Client: The target is the CRISPR-associated endoribonuclease Cas2 from Thermoprotei: MFLITNIIKVKSIKNIVKKYLVVYDITDDKVRLKVSSILKDSGGTRIQYSAFILEVDEDILNEILLRIRRIIGSEKGKVVAIPLCKRDYERMITILHNYYLPREDEVVI

My starting nanobody, numbered sequentially along the chain, is: QVQLQESGGGLVQAGSSLRLACAATGSSISTYAMGWYRQAPGKQRGMVAIIFRTGGTFYADSVKGRFTISRDNAKNTVYLQMNSLKPEDTATYYCHAERLRAGGIVFGGEEYWGQGTQVTVSS

Predicted starting complex, target first:
């Protein structure tokens, strides 16, 4: 019983939804727009033009990142995904100065 | 480490169907994205279909609606059902497994390839 409970507990950790900061630097405009579309369509919240917060489990994050890898292909670019615990996310510091993101209902491709 | 072995290729007439299988040994495929790629002589290897560990799929435009990728993690096997085959589908078909690797600044991803199986579609 104890071993079975521990195995179930370990497997359920893989289904935990976490916050991920996904930032990217992609030279080609068309590739960059496709990457932002994938992140938006995955339920991501844009926090800068090339940065999103995703709230997904590890399996879904892995799929999103692999889809992005295919879109980038051989083009110049870098993507970083950083898991964020609740405490670190709540400590985010933001400085704004004449800065506006696209509205949530706008298409940014 | 994962070893991949393709089967099910052959010579068929246009309009026919084939089912490719990729049997994996060494490790479970359950944590890998699995895919089929193809390469015709003189061309670069290209993506045909991917099935992610979530079950989500992604297809090349040229095969959408005709090909279906599936996975059976219990049998450690991935399939490609190819319907309405065209001469343009003639190629060596390769099974592919990949998994992203966390850590550090940059690390090579984990990926494995099969040896390939020939599919030839005649008019």
């Amino acid at each position: 019983m104890f071993l079975i409970t521990n195995i179930i507990k370990v497997k359920s950790i893989k289904n935990i939804v976490k916050k991920y900061l996904v930032v990217y630097d992609i030279t080609d405009d068309k590739v960059r727009l496709k990457v932002s579309s994938i992140l938006k369509d995955s339920g991501g919240t844009r926090i800068q033009y090339s940065a999103f917060i995703l709230e997904v489990d590890e399996d879904i994050l892995n799929e999103i990142l692999l889809r992005i890898r295919r879109i980038i292909g051989s083009e110049k670019g870098k993507v970083v995904a950083i898991p964020l615990c609740k405490r670190d996310y709540e400590r985010m510091i933001t400085i704004l100065h004449n800065y506006y993101l696209p509205r949530e209902d706008e298409v940014v491709i | 480490q994962v070893q991949l072995q393709e089967s099910g290729g052959g010579l068929v007439q246009a309009g026919s169907s084939l089912r490719l299988a990729c049997a994996a040994t060494g490790s479970s495929i359950s944590t890998y994205a699995m895919g089929w790629y193809r390469q015709a002589p003189g061309k670069q290897r290209g993506m045909v279909a991917i099935i992610f560990r979530t079950g989500g799929t992604f297809y090349a435009d040229s095969v959408k609606g005709r090909f279906t990728i599936s996975r059976d993690n219990a049998k450690n096997t991935v399939y490609l059902q190819m319907n309405s085959l065209k001469p343009e589908d003639t190629a060596t078909y390769y099974c592919h497994a990949e998994r992203l690797r966390a850590g550090g600044i940059v690390f090579g991803g984990e990926e494995y390839w099969g040896q390939g199986t020939q599919v030839t579609v005649s008019s």

Consultant: All the structures and outcomes here are computed, and none is measured.

Client: Would ordering Phe52Ser + Phe58Ile + Glu98Tyr + Leu100Ile give me a better binder than I have now?

Consultant: No, a worse one is predicted. In the starting nanobody, Phe52 in CDR2 rests against the target's helical residues Glu63, Leu66 and Arg67, while Phe58 grazes Arg67. From CDR3, Glu98 forms salt bridges with target Arg69 and Arg70, and Leu100 lies against target Leu65 and Leu66. The candidate has no reliable pose. Losing both a ring and an acid at the interface may explain that.

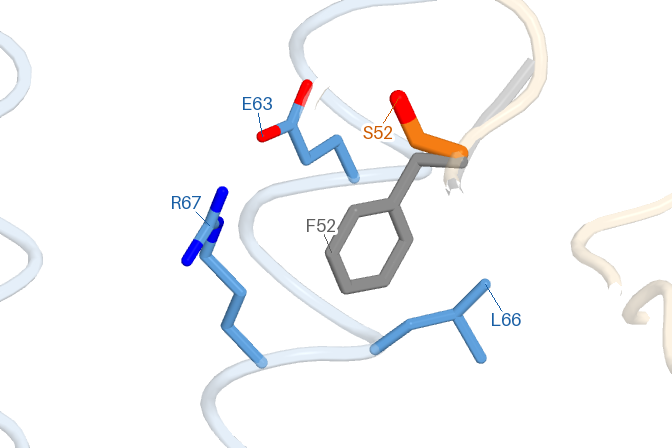
Phe52Ser, laid onto the starting pose near target Glu63, Leu66 and Arg67, with the old side chain gray, the new one orange and target residues blue. Dashes in these pictures mark polar contacts in a single prediction; the text counts only contacts that most of the models share.

Client: What would you expect Ala33Ser + Phe52Tyr + Arg53Lys + Leu100Tyr to do to binding strength?

Consultant: Weaken it greatly, by prediction. The binder's Ala33, in CDR1, brushes target Leu66, and its Arg53, in CDR2, pairs with target Asp59. The candidate cannot be placed with confidence. A bulky tyrosine at 100 might fit the target's leucines poorly, but the four effects cannot be separated.

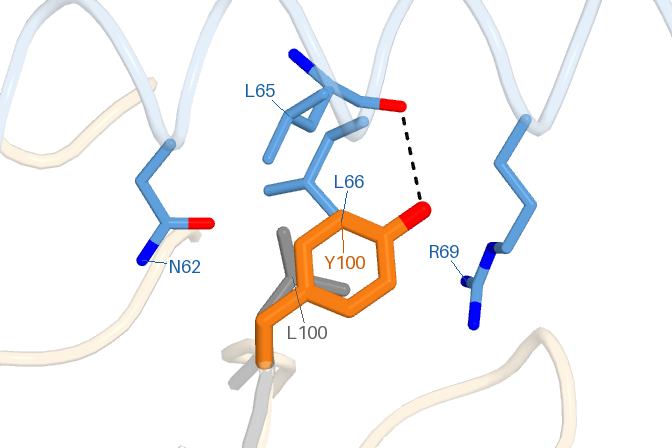
Leu100Tyr beside target Leu65, Leu66 and Arg69.

Client: Does Thr31Asp + Ala33Asn + Gly56Ser + Leu100Ala tend to improve or spoil binding?

Consultant: It is predicted to spoil it badly. Binder Thr31, Ala33 and Gly56 make only glancing contacts, so Leu100 is the one substantial contact changed. Alanine would cover much less of the target's hydrophobic Leu65 and Leu66, though without a dependable pose that is only an inference.

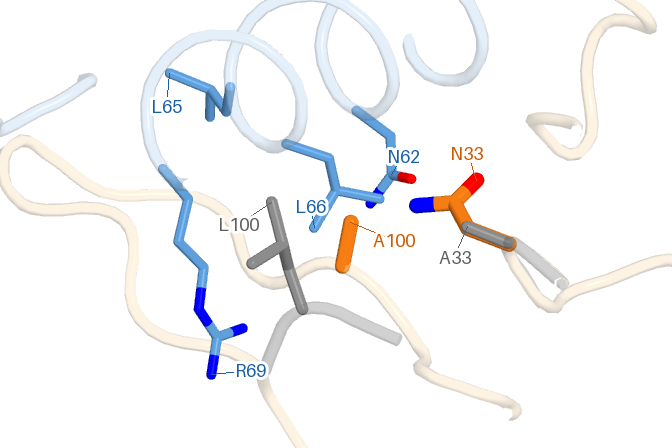
Leu100Ala and Ala33Asn, laid onto the starting pose near target Leu65 and Leu66.

Client: Would Thr54Ser + Gly56Ser + Leu100Ala give me a better binder?

Consultant: No, a far worse one, as modelled. Binder Thr54, in CDR2, sits against target Asp59 and Ile60 and hydrogen-bonds to Glu63. Serine keeps the hydroxyl but drops the methyl group. With Leu100 also shortened, nonpolar surface is lost in two places, which may be why no convincing pose emerges.

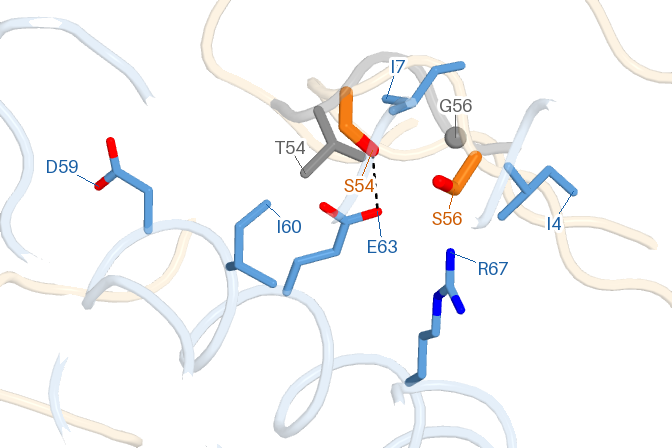
Thr54Ser and Gly56Ser near target Asp59, Ile60, Glu63 and Arg67.

Client: What do you expect from Phe52Trp + His96Phe + Leu100His?

Consultant: Much weaker predicted binding. The binder's His96, in CDR3, only skims target Arg70. Tryptophan might crowd position 52, and histidine at 100 would offer a polar ring to the target's leucines. The placement is too uncertain to distinguish these possibilities.

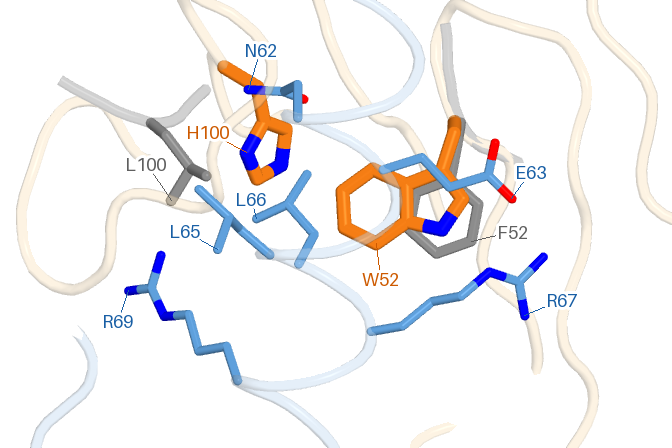
Phe52Trp and Leu100His, laid onto the starting pose near target Glu63, Leu65, Leu66 and Arg67.

Client: Does Phe52Tyr alone improve or spoil binding?

Consultant: It improves it in the prediction. Tyrosine meets the same target residues as phenylalanine: Glu63, Leu66 and Arg67. The contacts therefore do not explain the gain, although a ring tipped with a hydroxyl plausibly suits a leucine flanked by charges. This becomes the working design.

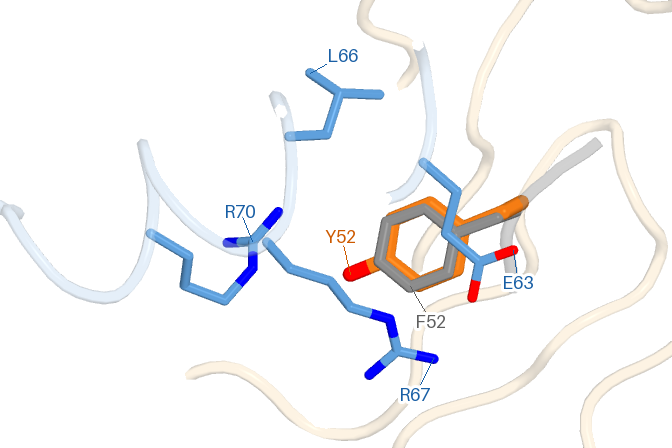
Phe52Tyr among target Glu63, Leu66, Arg67 and Arg70.

Client: Would ordering Tyr52Phe + Thr54Ser + Leu100Ala + Glu111Asp get me something better?

Consultant: No, it is expected to bind far worse. It undoes the favorable tyrosine and trims both Thr54 and Leu100, which in the working design reaches target Arg69 as well as the two leucines. Binder Glu111, in CDR3, has no lasting contact to lose. The candidate lacks a trustworthy pose, and the first three substitutions are the likelier causes.

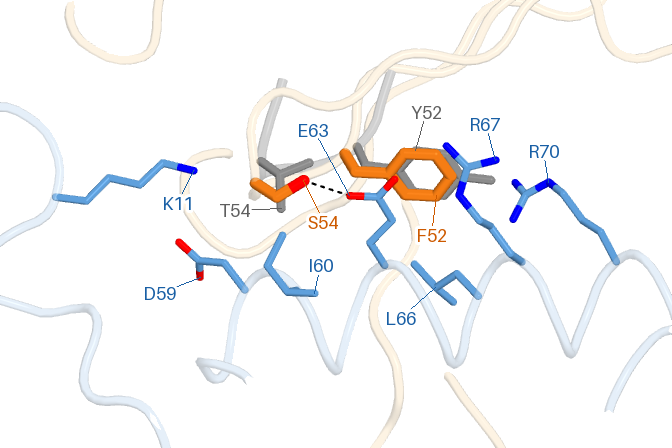
Tyr52Phe and Thr54Ser near target Asp59, Ile60, Glu63 and Leu66.

Client: What would Thr31Asp + Tyr52Phe + Phe58Tyr + Leu100Ala do to binding strength?

Consultant: Probably weaken it sharply, going by the prediction. Binder Thr31 has no stable contact, and Phe58 just grazes target Arg67. Once more, a candidate with alanine at 100 finds no reliable pose. That suggests the leucine matters, although other substitutions accompany it each time.

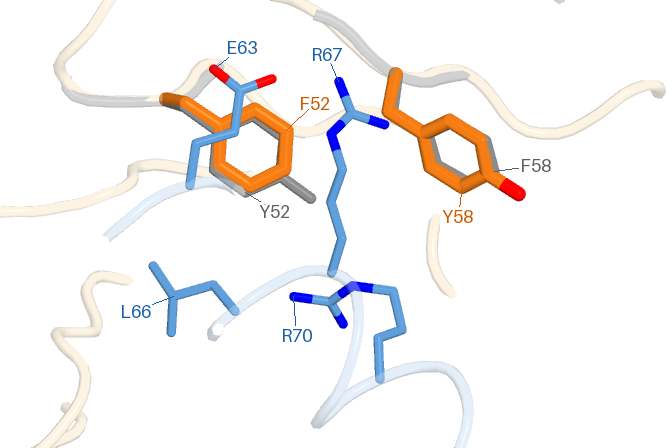
Tyr52Phe and Phe58Tyr, laid onto the working design's pose near target Glu63, Leu66, Arg67 and Arg70.

Client: Does Ala33Asp + Tyr52Phe + Glu98Asp tend to help or harm?

Consultant: It is computed to harm binding severely. Aspartate at binder position 33 would put a charge beside target Leu66. At 98 it keeps the charge but shortens the reach toward target Arg69 and Arg70. Either could add to the cost of reverting Tyr52, but there is no credible pose to show it.

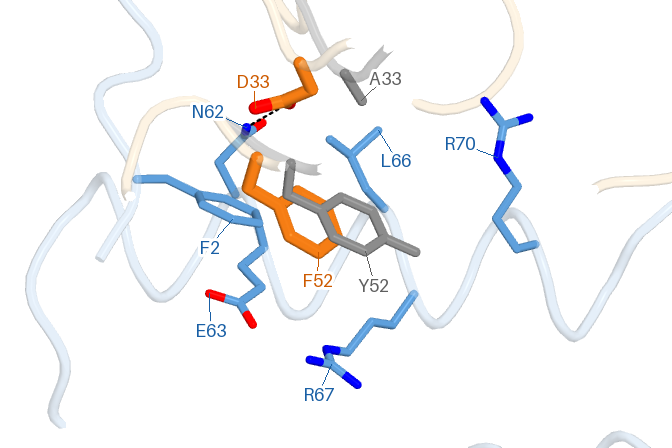
Tyr52Phe and Ala33Asp near target Glu63, Leu66 and Arg67.

Client: Would Arg53Lys + Phe58Glu + Gly104Ala give me a better binder?

Consultant: Yes, a better one is predicted. Binder Lys53 keeps the salt bridge to target Asp59, though it loses contact with Asn62 and comes near the like charge of Lys14. Where Phe58 hardly met the target, Glu58 forms salt bridges with Arg67 and Arg70. Ala104, in CDR3, makes no lasting contact, like the glycine before it. The new charge pairs are the most visible gain, but that does not establish them as the cause. All three substitutions enter the working design.

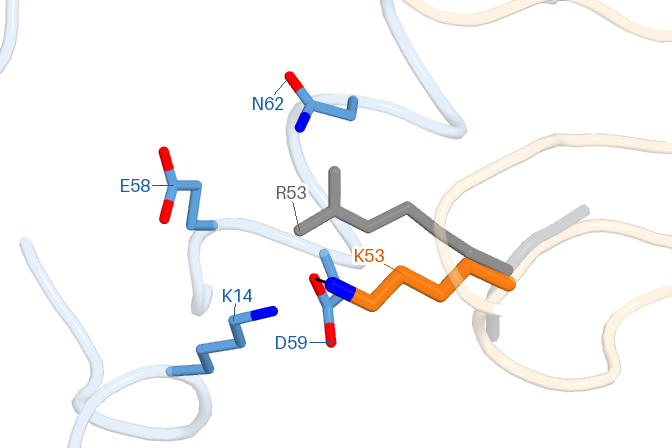
Arg53Lys near target Lys14, Asp59 and Asn62.

Client: What would you expect Phe107Asn to do, if anything?

Consultant: Probably nothing, as the predicted binding is about the same. Neither side chain at this CDR3 position stays in contact with the target, so the working design keeps Phe107.

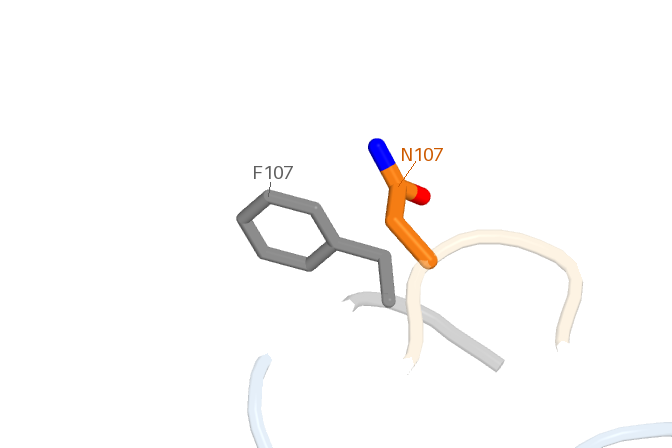
Phe107Asn, with no target residue near enough to draw.

Client: Does Lys53Arg + Glu58Tyr + Glu111Asp improve or spoil binding?

Consultant: It spoils it in the prediction. Binder Arg53 regains target Asn62 while still pairing with Asp59, and Asp111 gains a salt bridge to target Arg69. Tyr58 gives up both of glutamate's salt bridges, instead lying against target Arg67 and hydrogen-bonding to it and to Glu63. Added contacts do not guarantee a better outcome.

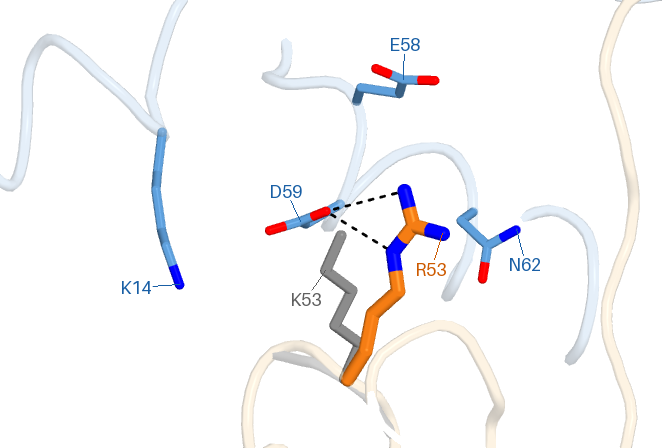
Lys53Arg near target Lys14, Asp59 and Asn62.

Client: Would Glu58Tyr by itself be a better order?

Consultant: No, it is modelled as a worse binder. Here the tyrosine keeps no steady hold on the target, and the salt bridges to Arg67 and Arg70 are gone. Binder Lys53 is no longer close to target Lys14, yet the net result is still a loss. A large aromatic side chain may suit this position poorly, and it could account for the previous candidate too.

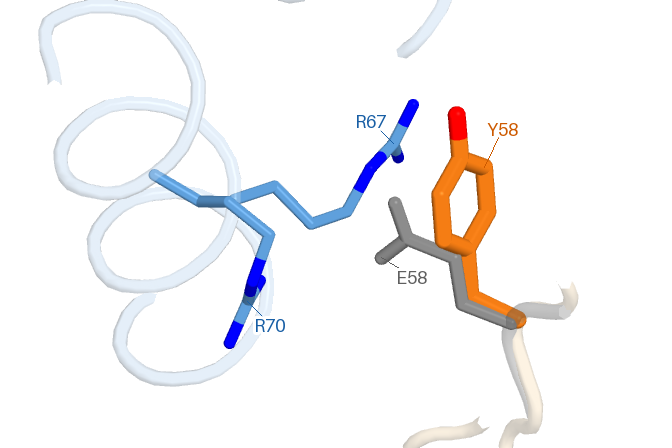
Glu58Tyr beside target Arg67 and Arg70.

Client: What would Thr31Asp + Gly56Ser + Ile105Thr + Phe107Asn do to binding strength?

Consultant: Strengthen it, by prediction. Binder Gly56, in CDR2, only brushes target Glu63, whereas serine's hydroxyl can reach that acid, and a hydrogen bond now forms. Positions 31, 105 and 107 have no stable target contact before or after. Ser56 is the plausible contributor, though it is not tested alone. All four join the working design.

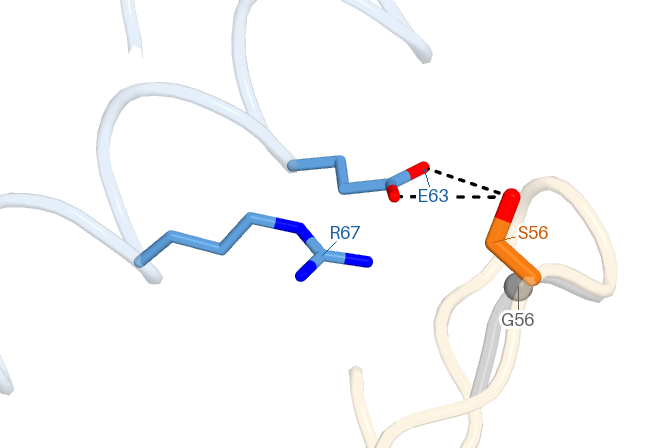
Gly56Ser near target Glu63 and Arg67.

Client: Does Tyr52Arg tend to improve or spoil binding?

Consultant: It is predicted to spoil it drastically. In the working design, Tyr52 lies across target Glu63, Leu66 and Arg67 and now also hydrogen-bonds to Arg70. With arginine, no reliable pose remains. I infer that the site needs the ring's flat surface, and that a positive charge is unwelcome beside two target arginines.

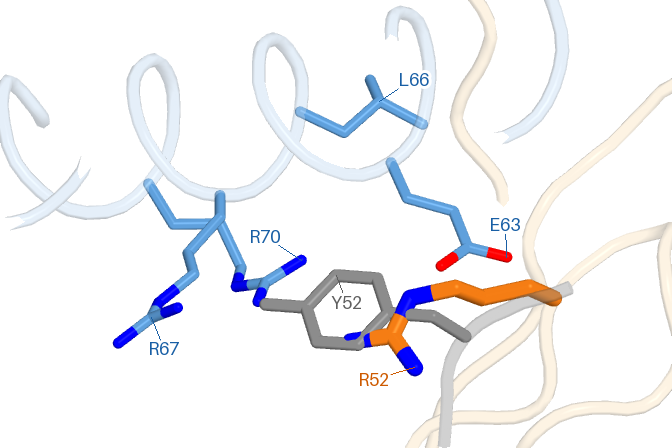
Tyr52Arg among target Glu63, Leu66, Arg67 and Arg70.

Client: Would Lys53Tyr + Thr54Pro + Ser56Asp + Glu98Phe give me a better binder?

Consultant: No, a much worse one is expected. It removes the binder side chains that pair with target Asp59 and Arg69, along with both hydroxyls that serve Glu63. Asp56 would also face Glu63 with a like charge. The candidate has no dependable pose, and the blame cannot be divided.

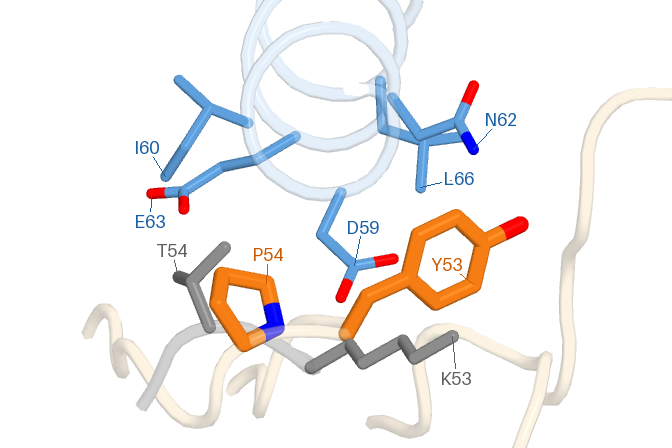
Thr54Pro and Lys53Tyr near target Asp59, Ile60, Asn62 and Glu63.

Client: What do you expect of Ile50Val + Glu98Phe + Leu100Tyr?

Consultant: Weaker predicted binding. Binder Ile50, in CDR2, presses against target Arg70, which the shorter valine scarcely reaches. Phe98 contacts target Leu66 and Arg69 but cannot form a salt bridge, and binder Glu111 takes over the pairing with Arg69. Tyr100 still lies on both target leucines and adds a hydrogen bond to the Leu65 backbone. These gains apparently fail to offset the lost contacts or a poorer fit.

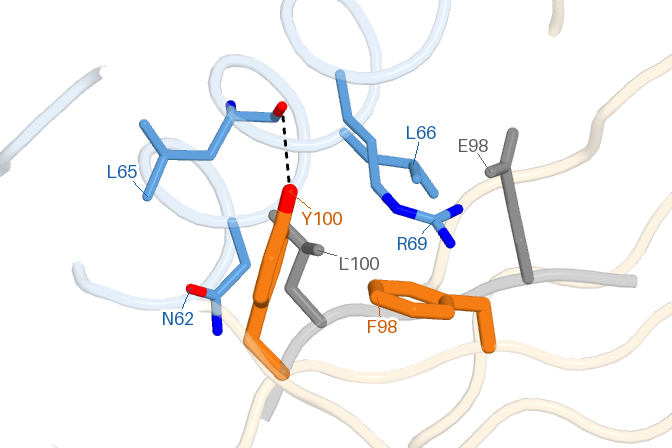
Leu100Tyr and Glu98Phe near target Leu65, Leu66 and Arg69.

Client: Does Leu100Phe improve or spoil binding?

Consultant: It spoils it, as computed. Phenylalanine keeps target Leu65 and Leu66 and adds Arg69, so the contacts alone do not explain the loss. Leucine's shape may simply fit better, which is consistent with the candidates carrying isoleucine, alanine, histidine or tyrosine here.

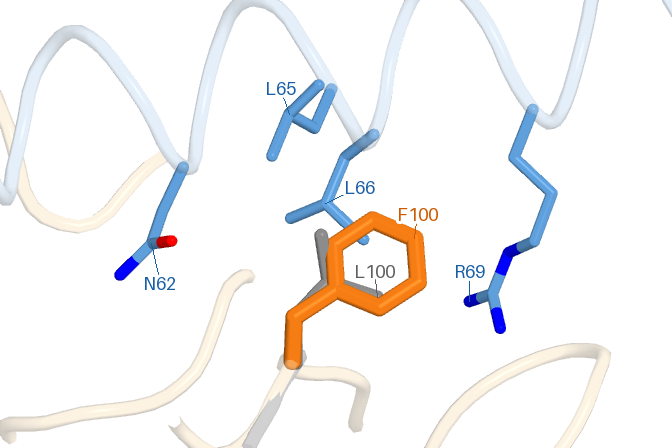
Leu100Phe beside target Leu65, Leu66 and Arg69.

Client: Would ordering Glu58Pro give me a better binder?

Consultant: No, an equivalent one is predicted. Binder Pro58 only grazes target Arg67. Both salt bridges disappear, as does the hydrogen bond from binder Tyr52 to target Arg70. The contacts do not explain why this costs so little, but those bonds appear dispensable. Tyrosine's penalty at 58 may thus reflect its bulk more than the missing charge. The working design keeps Glu58.

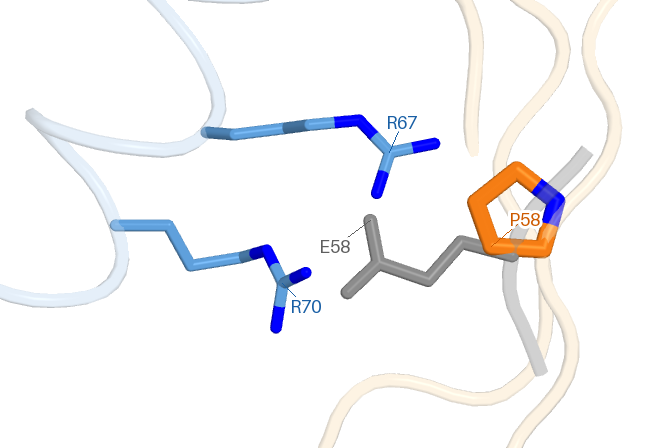
Glu58Pro beside target Arg67 and Arg70.

Client: Which design comes out best overall?

Consultant: The working design, which carries Thr31Asp + Phe52Tyr + Arg53Lys + Gly56Ser + Phe58Glu + Gly104Ala + Ile105Thr + Phe107Asn. It is predicted to bind far better than the start, with moderate confidence in the modelled interface.

Its sequence is: QVQLQESGGGLVQAGSSLRLACAATGSSISDYAMGWYRQAPGKQRGMVAIIYKTGSTEYADSVKGRFTISRDNAKNTVYLQMNSLKPEDTATYYCHAERLRAGATVNGGEEYWGQGTQVTVSS

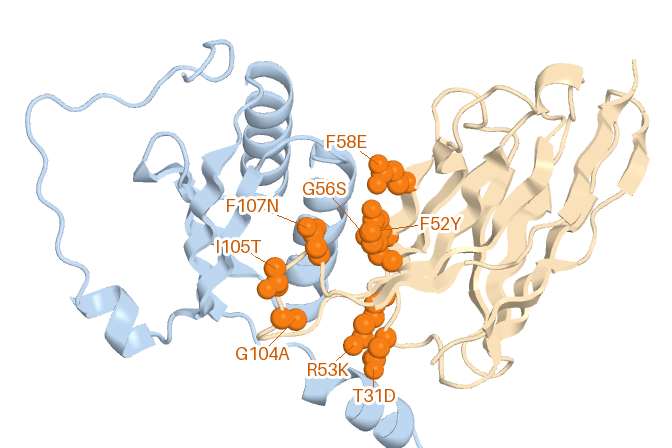
The final complex, with the target pale blue, the binder pale orange and side chains that differ from the start as orange spheres.

Client: So what does this target want from a binder?

Consultant: The predictions favor covering the target's helical surface from Asp59 to Arg70, with hydrophobic side chains on its leucines and complementary polar groups around them. Single substitutions give the firmest evidence: on the binder, tyrosine at 52 is preferred to phenylalanine or arginine over target Leu66 and its neighbors, and leucine at 100 is preferred to phenylalanine against target Leu65 and Leu66.

Combined substitutions suggest the rest. The binder does well with a positive residue at 53 for target Asp59, small hydroxyl-bearing Thr54 and Ser56 for target Glu63, Ile50 against target Arg70, and Glu98 for target Arg69. At binder position 58, glutamate pairs with target Arg67 and Arg70, but proline does about as well.

The predictions argue against arginine at 52, tyrosine at 58 and an aromatic ring at 100. Less directly, they also discourage shrinking Leu100 or stripping several polar partners at once.